The target is a peroxiredoxin from Sphaerotilaceae.

Target sequence: MKTGPRISLGRRRAAAWTCALPWVLGVRRVQAAPTVIGQSVPWPTIRLLDGRTVVAEQLRGRALVVTFFATDCGYCQRHNQRLDRLARTSGALPLTVLGAALDRDVVPVEAYLARQGYTFPVTMDAAPLRAVLTARRSYPLTCVIDRQGVLREVIPGEMAEDDVMGLAKWATT

Starting nanobody, numbered sequentially along the chain: DVQLVESGGGLVQPGGSLRLSCAASESTIKNYIWAWYRQGPGEQRELVAVIFPSGKELYADSVKGRFTISRDNAKNMVYLLMSNLRPEDTAVYYCNRNTNGPWGQGTQVTVSS

Predicted starting complex, target first:
């Protein structure tokens, strides 16, 4: 009973009456705008390529550095090398680096990660992450969520080594 | 995992000084962020001081200006120089580079008149 068969309005042809049409016609079921800097992030459940699932509870008390990247992006490759160094050297702090691959196909991403050897976890769930973190579509893009779950930085473009390492400050507060 | 041995704690009067040492089993301490944590009676472990590979230092507000973190890469040592100690600094002090790995036994600092 919990669902109520609102679907009574023609469900078998879900593709024909999909939620997409109501959104096109201005139905306001669209989720809220991305989080504004200084506000709490409504963290979505995401799945990592290693099979783990990450939920908001697991991130409590940790700073999170999210890098949006594509495997054919040279700037992303250099930037992610610096973020990997941050991930490898920051174990003393409650900080997590997370990669969000913008690629549509997982197979090239897995091959790319095997070649790069990054130590931070990666997800293909870039779309739900982008929906809550940023309206920006550029990459590389770095988002920083502090230990209280608040969005602190949205940084477009490749960051220099000192600036990447400096992101660890958010794990100290 | 790196094995860690903290030492240098003891009983000291308010206003006194101590230098804590952290011996690390690996010779690559300069490549990592290192931190000192402390845990007072009945309290959760809290961050005290941080040293970056570049040598940059960060401190908890409660210890700024009184504590100094440092390292000696040749000796594989991390240090915490504590000055102007207060009773609220009483805790077991731990060094660490990976909080998901094992912790050392720590070293007790007691500040009492």

All structures and binding outcomes here are computed predictions, not measurements.

The first mutant is I33R/N96F/R97L. Binder I33, in CDR1, packs against target T89, S90 and L93 and has a backbone hydrogen bond to T89. In CDR3, N96 grazes target A92, and R97 bonds to it backbone to backbone. Predicted binding is greatly reduced, and no reliable pose emerges. A charged arginine may suit the surface around L93 poorly, though any of the changes could be responsible.

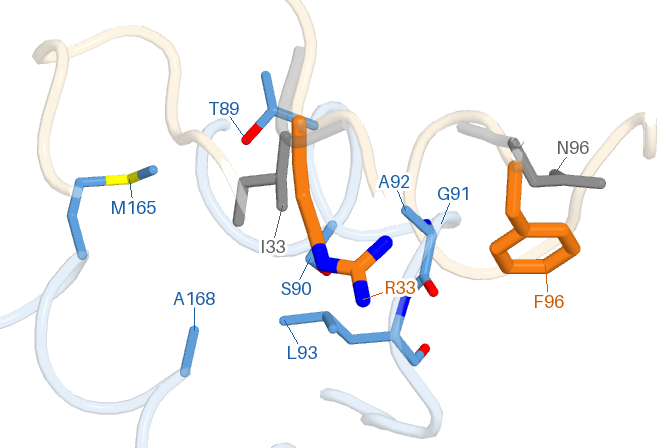
I33R and N96F overlaid on the earlier pose near target T89, A92 and L93, with old side chains gray, new ones orange and target residues blue. These views use one predicted model apiece and draw its polar contacts as dashes; the text goes by what most predictions agree on, which may be fewer bonds.

Next is N31G/N98W, where binder N31 brushes target T89 and N98 lightly touches G91 and A92. It scores far below the starting design, with no dependable pose. Tryptophan may crowd that target loop, or glycine may loosen CDR1.

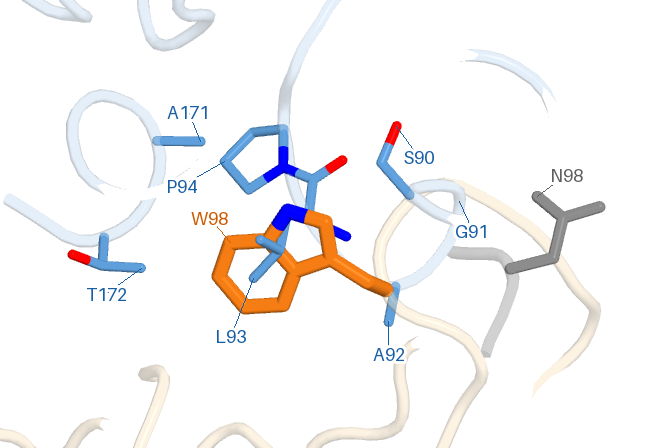
N98W overlaid on the earlier pose near target G91, A92 and L93.

F52L/S54N/L58F changes CDR2. Binder F52 rests on target A168, L58 lies against K169 and T172, and S54 has no stable partner. Computed binding goes up sharply, making this the working design.

The pose shifts: L52 skims target M165, G166 and A168, N54 just reaches D162, and F58 packs on K169. In the binder framework, Y37 gains packing on target A92, and L47 on P94 and A171. CDR1 loses some hold on T89 and S90, including the backbone bond. Moving the aromatic ring from 52 to 58 may fit the target helix better, but no single change can take the credit.

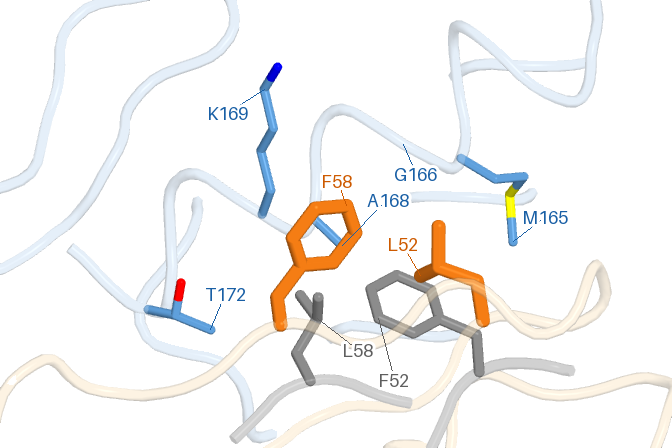
F52L and L58F beside target M165, A168, K169 and T172.

N31D/T99R alters binder residues that, in this pose, only graze target R85 and R88, respectively. Predicted binding is improved, and both changes are kept.

D31 lightly touches target T89. R99 makes a backbone hydrogen bond with G91 and packs along A92, L93 and P94, while binder N98 loses its own G91 bond and its packing on S90 and L93. CDR1 recovers its contacts with T89 and S90. Arginine's long hydrocarbon stem may cover the loop well enough to offset the like charge of nearby target R62, though D31 could also contribute.

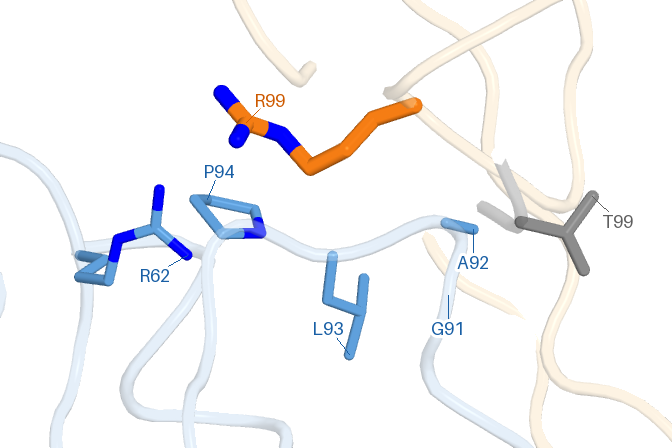
T99R near target R62 and G91 to P94, with the old binder overlaid on the new pose.

In I33L/N54L, the replaced isoleucine has its backbone bond to target T89 and packs on T89, S90, L93 and now M165. The asparagine by now hydrogen-bonds to target D162. This mutant scores far below the working design.

L33 keeps the backbone bond but stops packing on T89 and M165, and L54 lies against D162 with no hydrogen bond. Binder F58 gains target T172 but loses G166, while L47 loses A171 and L52 loses M165. Both the altered branching at 33 and a greasy group beside a carboxylate are plausible costs.

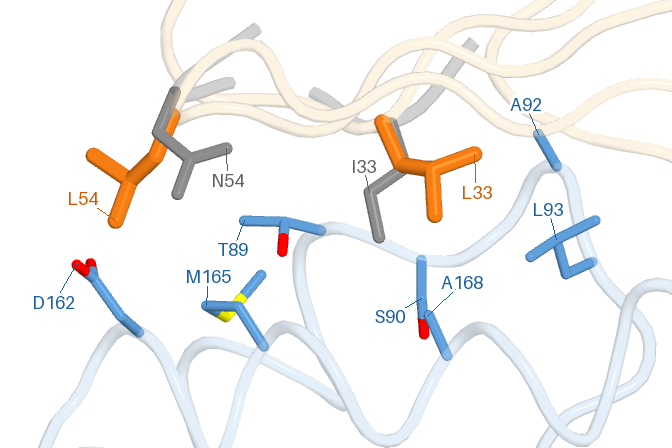
I33L and N54L with target T89, L93, D162 and M165.

N100D changes a CDR3 residue with no lasting target contact. It is predicted to improve binding and joins the working design. D100 has no lasting contact either, so contacts do not explain the gain. A longer-range attraction to this arginine-rich target is one possibility.

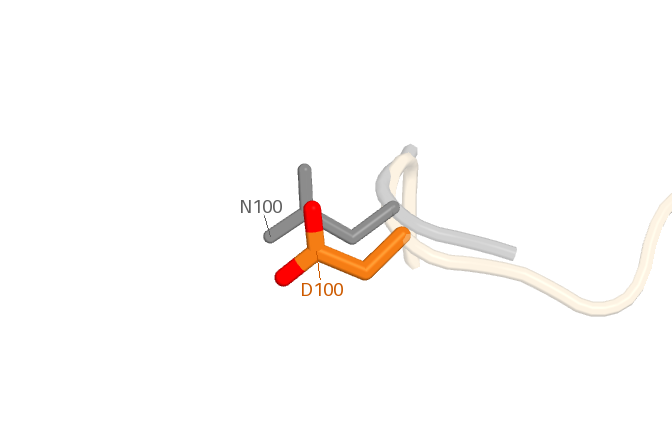
N100D, with no target residue close enough to draw.

Y32R replaces a CDR1 tyrosine that sits against target T89. Computed binding goes down. R32 only brushes R88 and T89, so the likely costs are lost packing and a positive charge near target R88.

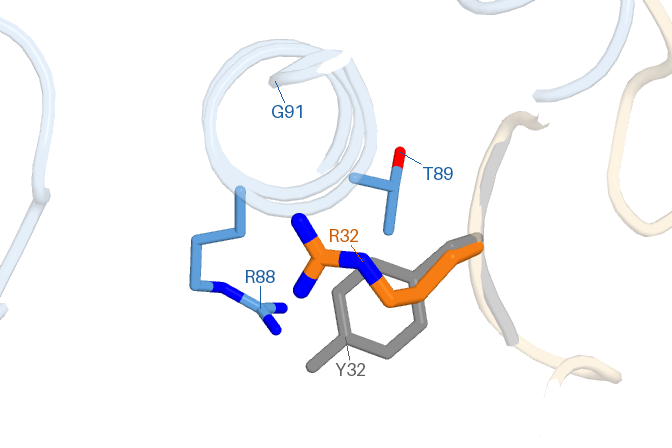
Y32R beside target R88, T89 and G91.

I33L/F58S/Y59H revisits binder I33, with its contacts to target T89, S90, L93 and M165. It also replaces F58, which now covers G166, A168 and K169, and Y59, which grazes T172. Predicted binding is greatly reduced, with no trustworthy pose. Stripping packing from 33 and 58 together could account for this, but the effects cannot be separated.

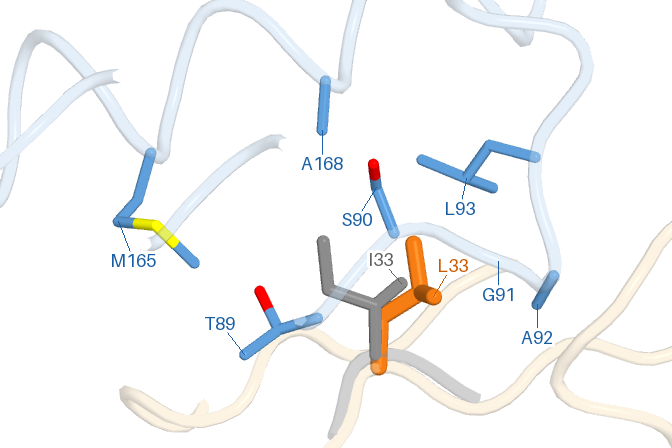
I33L overlaid on the earlier pose near target T89, S90, L93 and M165.

F58A takes only the ring off target G166, A168 and K169. This is predicted to impair binding severely. A58 packs on T172 instead, and binder L47 loses target A171. Small glycine and alanine residues leave a shallow surface on the helix, which a ring, helped by the stem of K169, can probably cover far better than a methyl group.

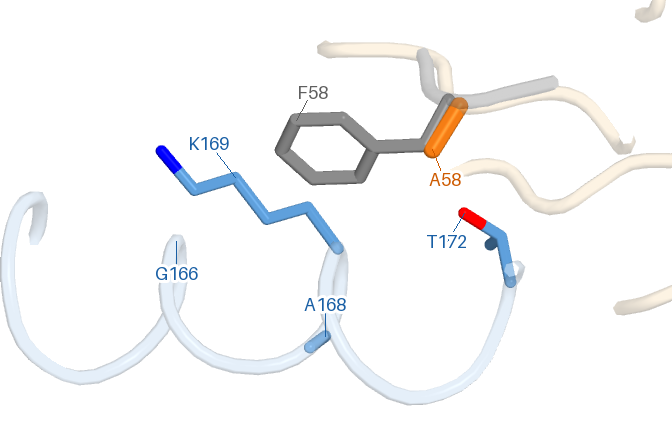
F58A with target G166, A168, K169 and T172.

R97S/N98D changes the binder residue whose backbone bonds to target A92, plus its neighbor, which skims G91 and A92. Computed binding falls steeply. S97 keeps the bond and D98 keeps the light touches, so the contacts offer no explanation. The shape or charge of CDR3 may matter.

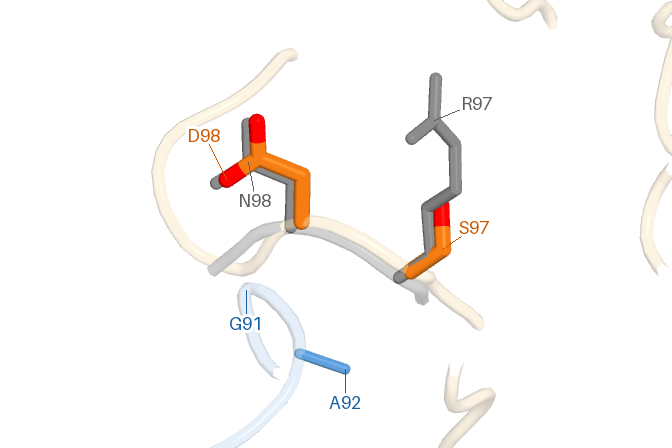
R97S and N98D beside target G91 and A92.

Y59L swaps a CDR2 tyrosine that just reaches target T172. Predicted binding is essentially unchanged, and the working design keeps Y59. Leucine makes the same glancing contact, suggesting that this side chain contributes little.

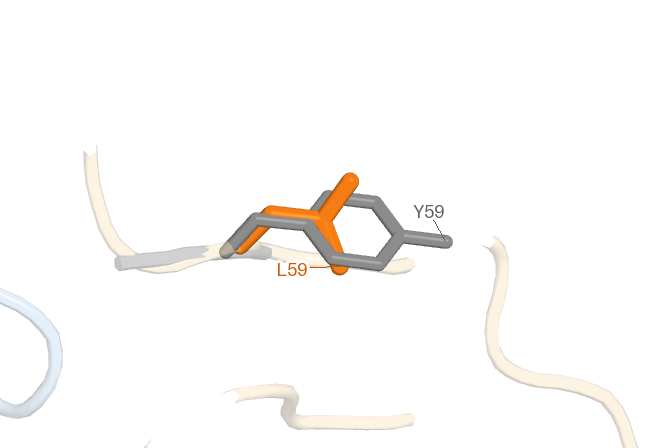
Y59L, with no target residue near enough to be shown.

F58D puts a carboxylate where the binder's ring meets target G166, A168 and K169. It scores far below the working design and yields no reliable pose. Pairing with K169 might seem attractive but, as with alanine, the lost nonpolar coverage probably dominates.

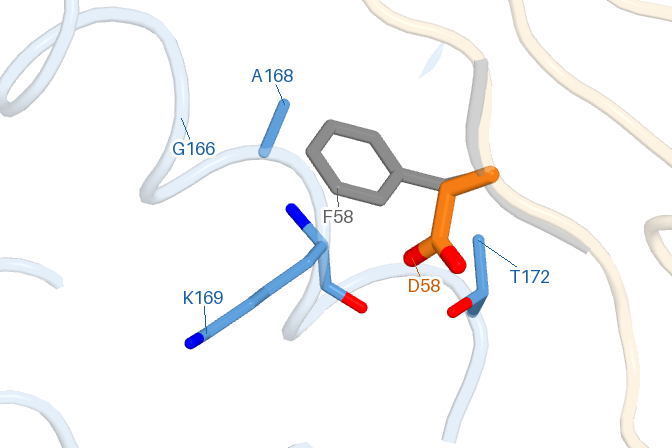
F58D overlaid on the earlier pose near target G166, A168, K169 and T172.

L52Y replaces the binder leucine that rests on target M165. Predicted binding is greatly reduced, and the model finds no convincing pose. Phenylalanine was accommodated here in the starting design, but the shifted arrangement may leave too little room for a ring, or no partner for tyrosine's hydroxyl.

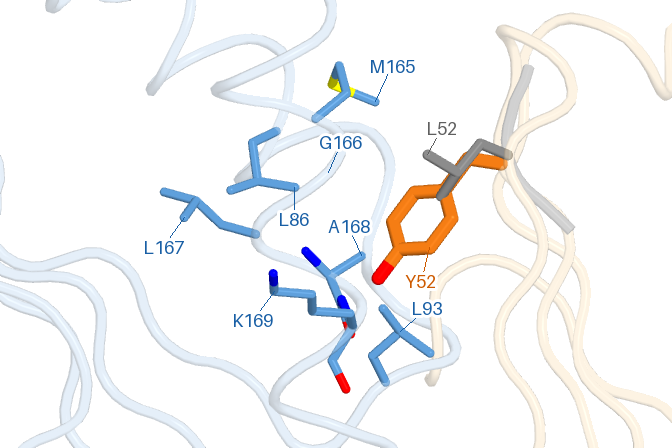
L52Y overlaid on the earlier pose near target L93, M165 and A168.

N54Y/R97A/R99L spans CDR2 and CDR3. Binder N54 hydrogen-bonds to target D162, R97 has its backbone bond to A92, and R99 bonds to G91 while lying along A92, L93 and P94, close to R62. Computed binding drops sharply, leaving no dependable pose. Any relief from repulsion by R62 seems outweighed, perhaps by losing the D162 bond or the binder's arginine side chains.

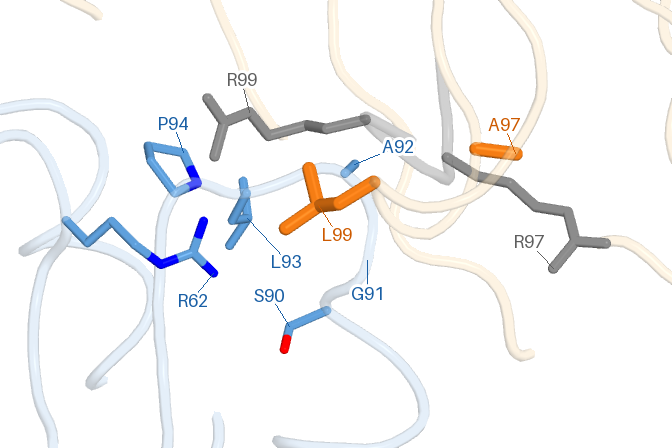
R97A and R99L overlaid on the earlier pose near target R62 and G91 to P94.

Y32M/L52I changes the binder residues that pack on target T89 and M165, respectively. It scores about level with the working design and is not carried forward. M32 and I52 keep those partners, and binder Y37 gains packing on target A92. Both sites seem to accept another uncharged side chain that preserves the packing.

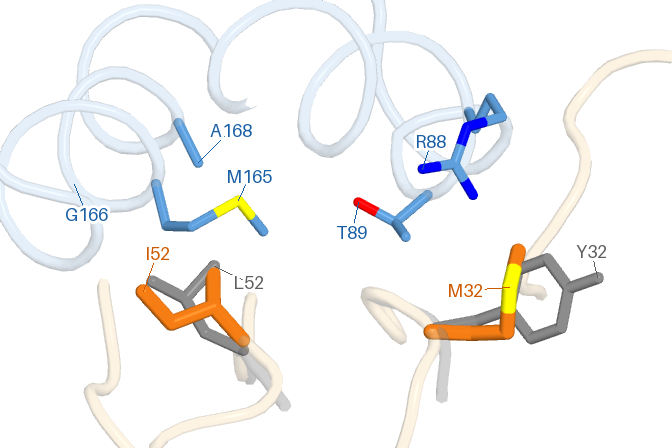
Y32M and L52I with target R88, T89, M165 and A168.

The best design overall is N31D/F52L/S54N/L58F/T99R/N100D, which scores far above the start and has a confidently predicted interface: DVQLVESGGGLVQPGGSLRLSCAASESTIKDYIWAWYRQGPGEQRELVAVILPNGKEFYADSVKGRFTISRDNAKNMVYLLMSNLRPEDTAVYYCNRNRDGPWGQGTQVTVSS

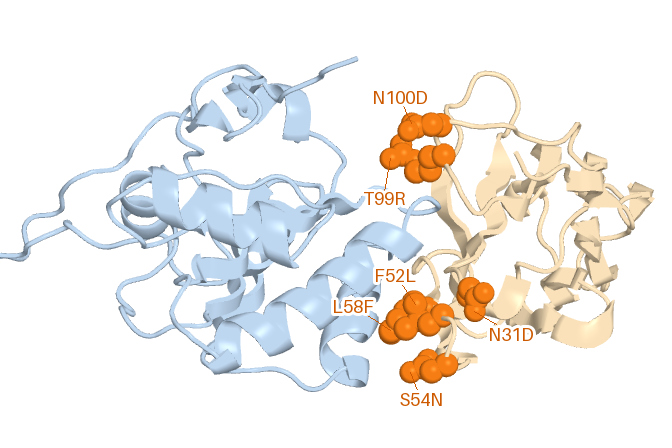
The final complex, with the target pale blue, the binder pale orange and side chains that differ from the start as orange spheres.

The predictions favor a binder that holds both the target's T89 to P94 stretch and its helix from D162 to T172. The first is held by hydrogen bonds from binder I33, Y37, R97 and R99 to the target backbone, while I33, L47, V50 and R99 pack around L93. Position 32 does well with tyrosine or, apparently, methionine against T89. Isoleucine at 33 and arginine at 97 and 99 are worth keeping, although they were only tested alongside other changes.

On the helix, the clearest preference is a large nonpolar side chain at binder 58, with phenylalanine covering target G166, A168 and K169. A medium aliphatic residue at 52 joins P53 on target M165, and asparagine at 54 supplies a hydrogen bond to D162. Aspartate is favored at 100 despite making no steady contact, and 59 tolerates leucine. The predictions argue against small or acidic residues at 58, tyrosine at 52, arginine at 32, and assuming that a CDR3 side chain is dispensable because its contact runs through the backbone.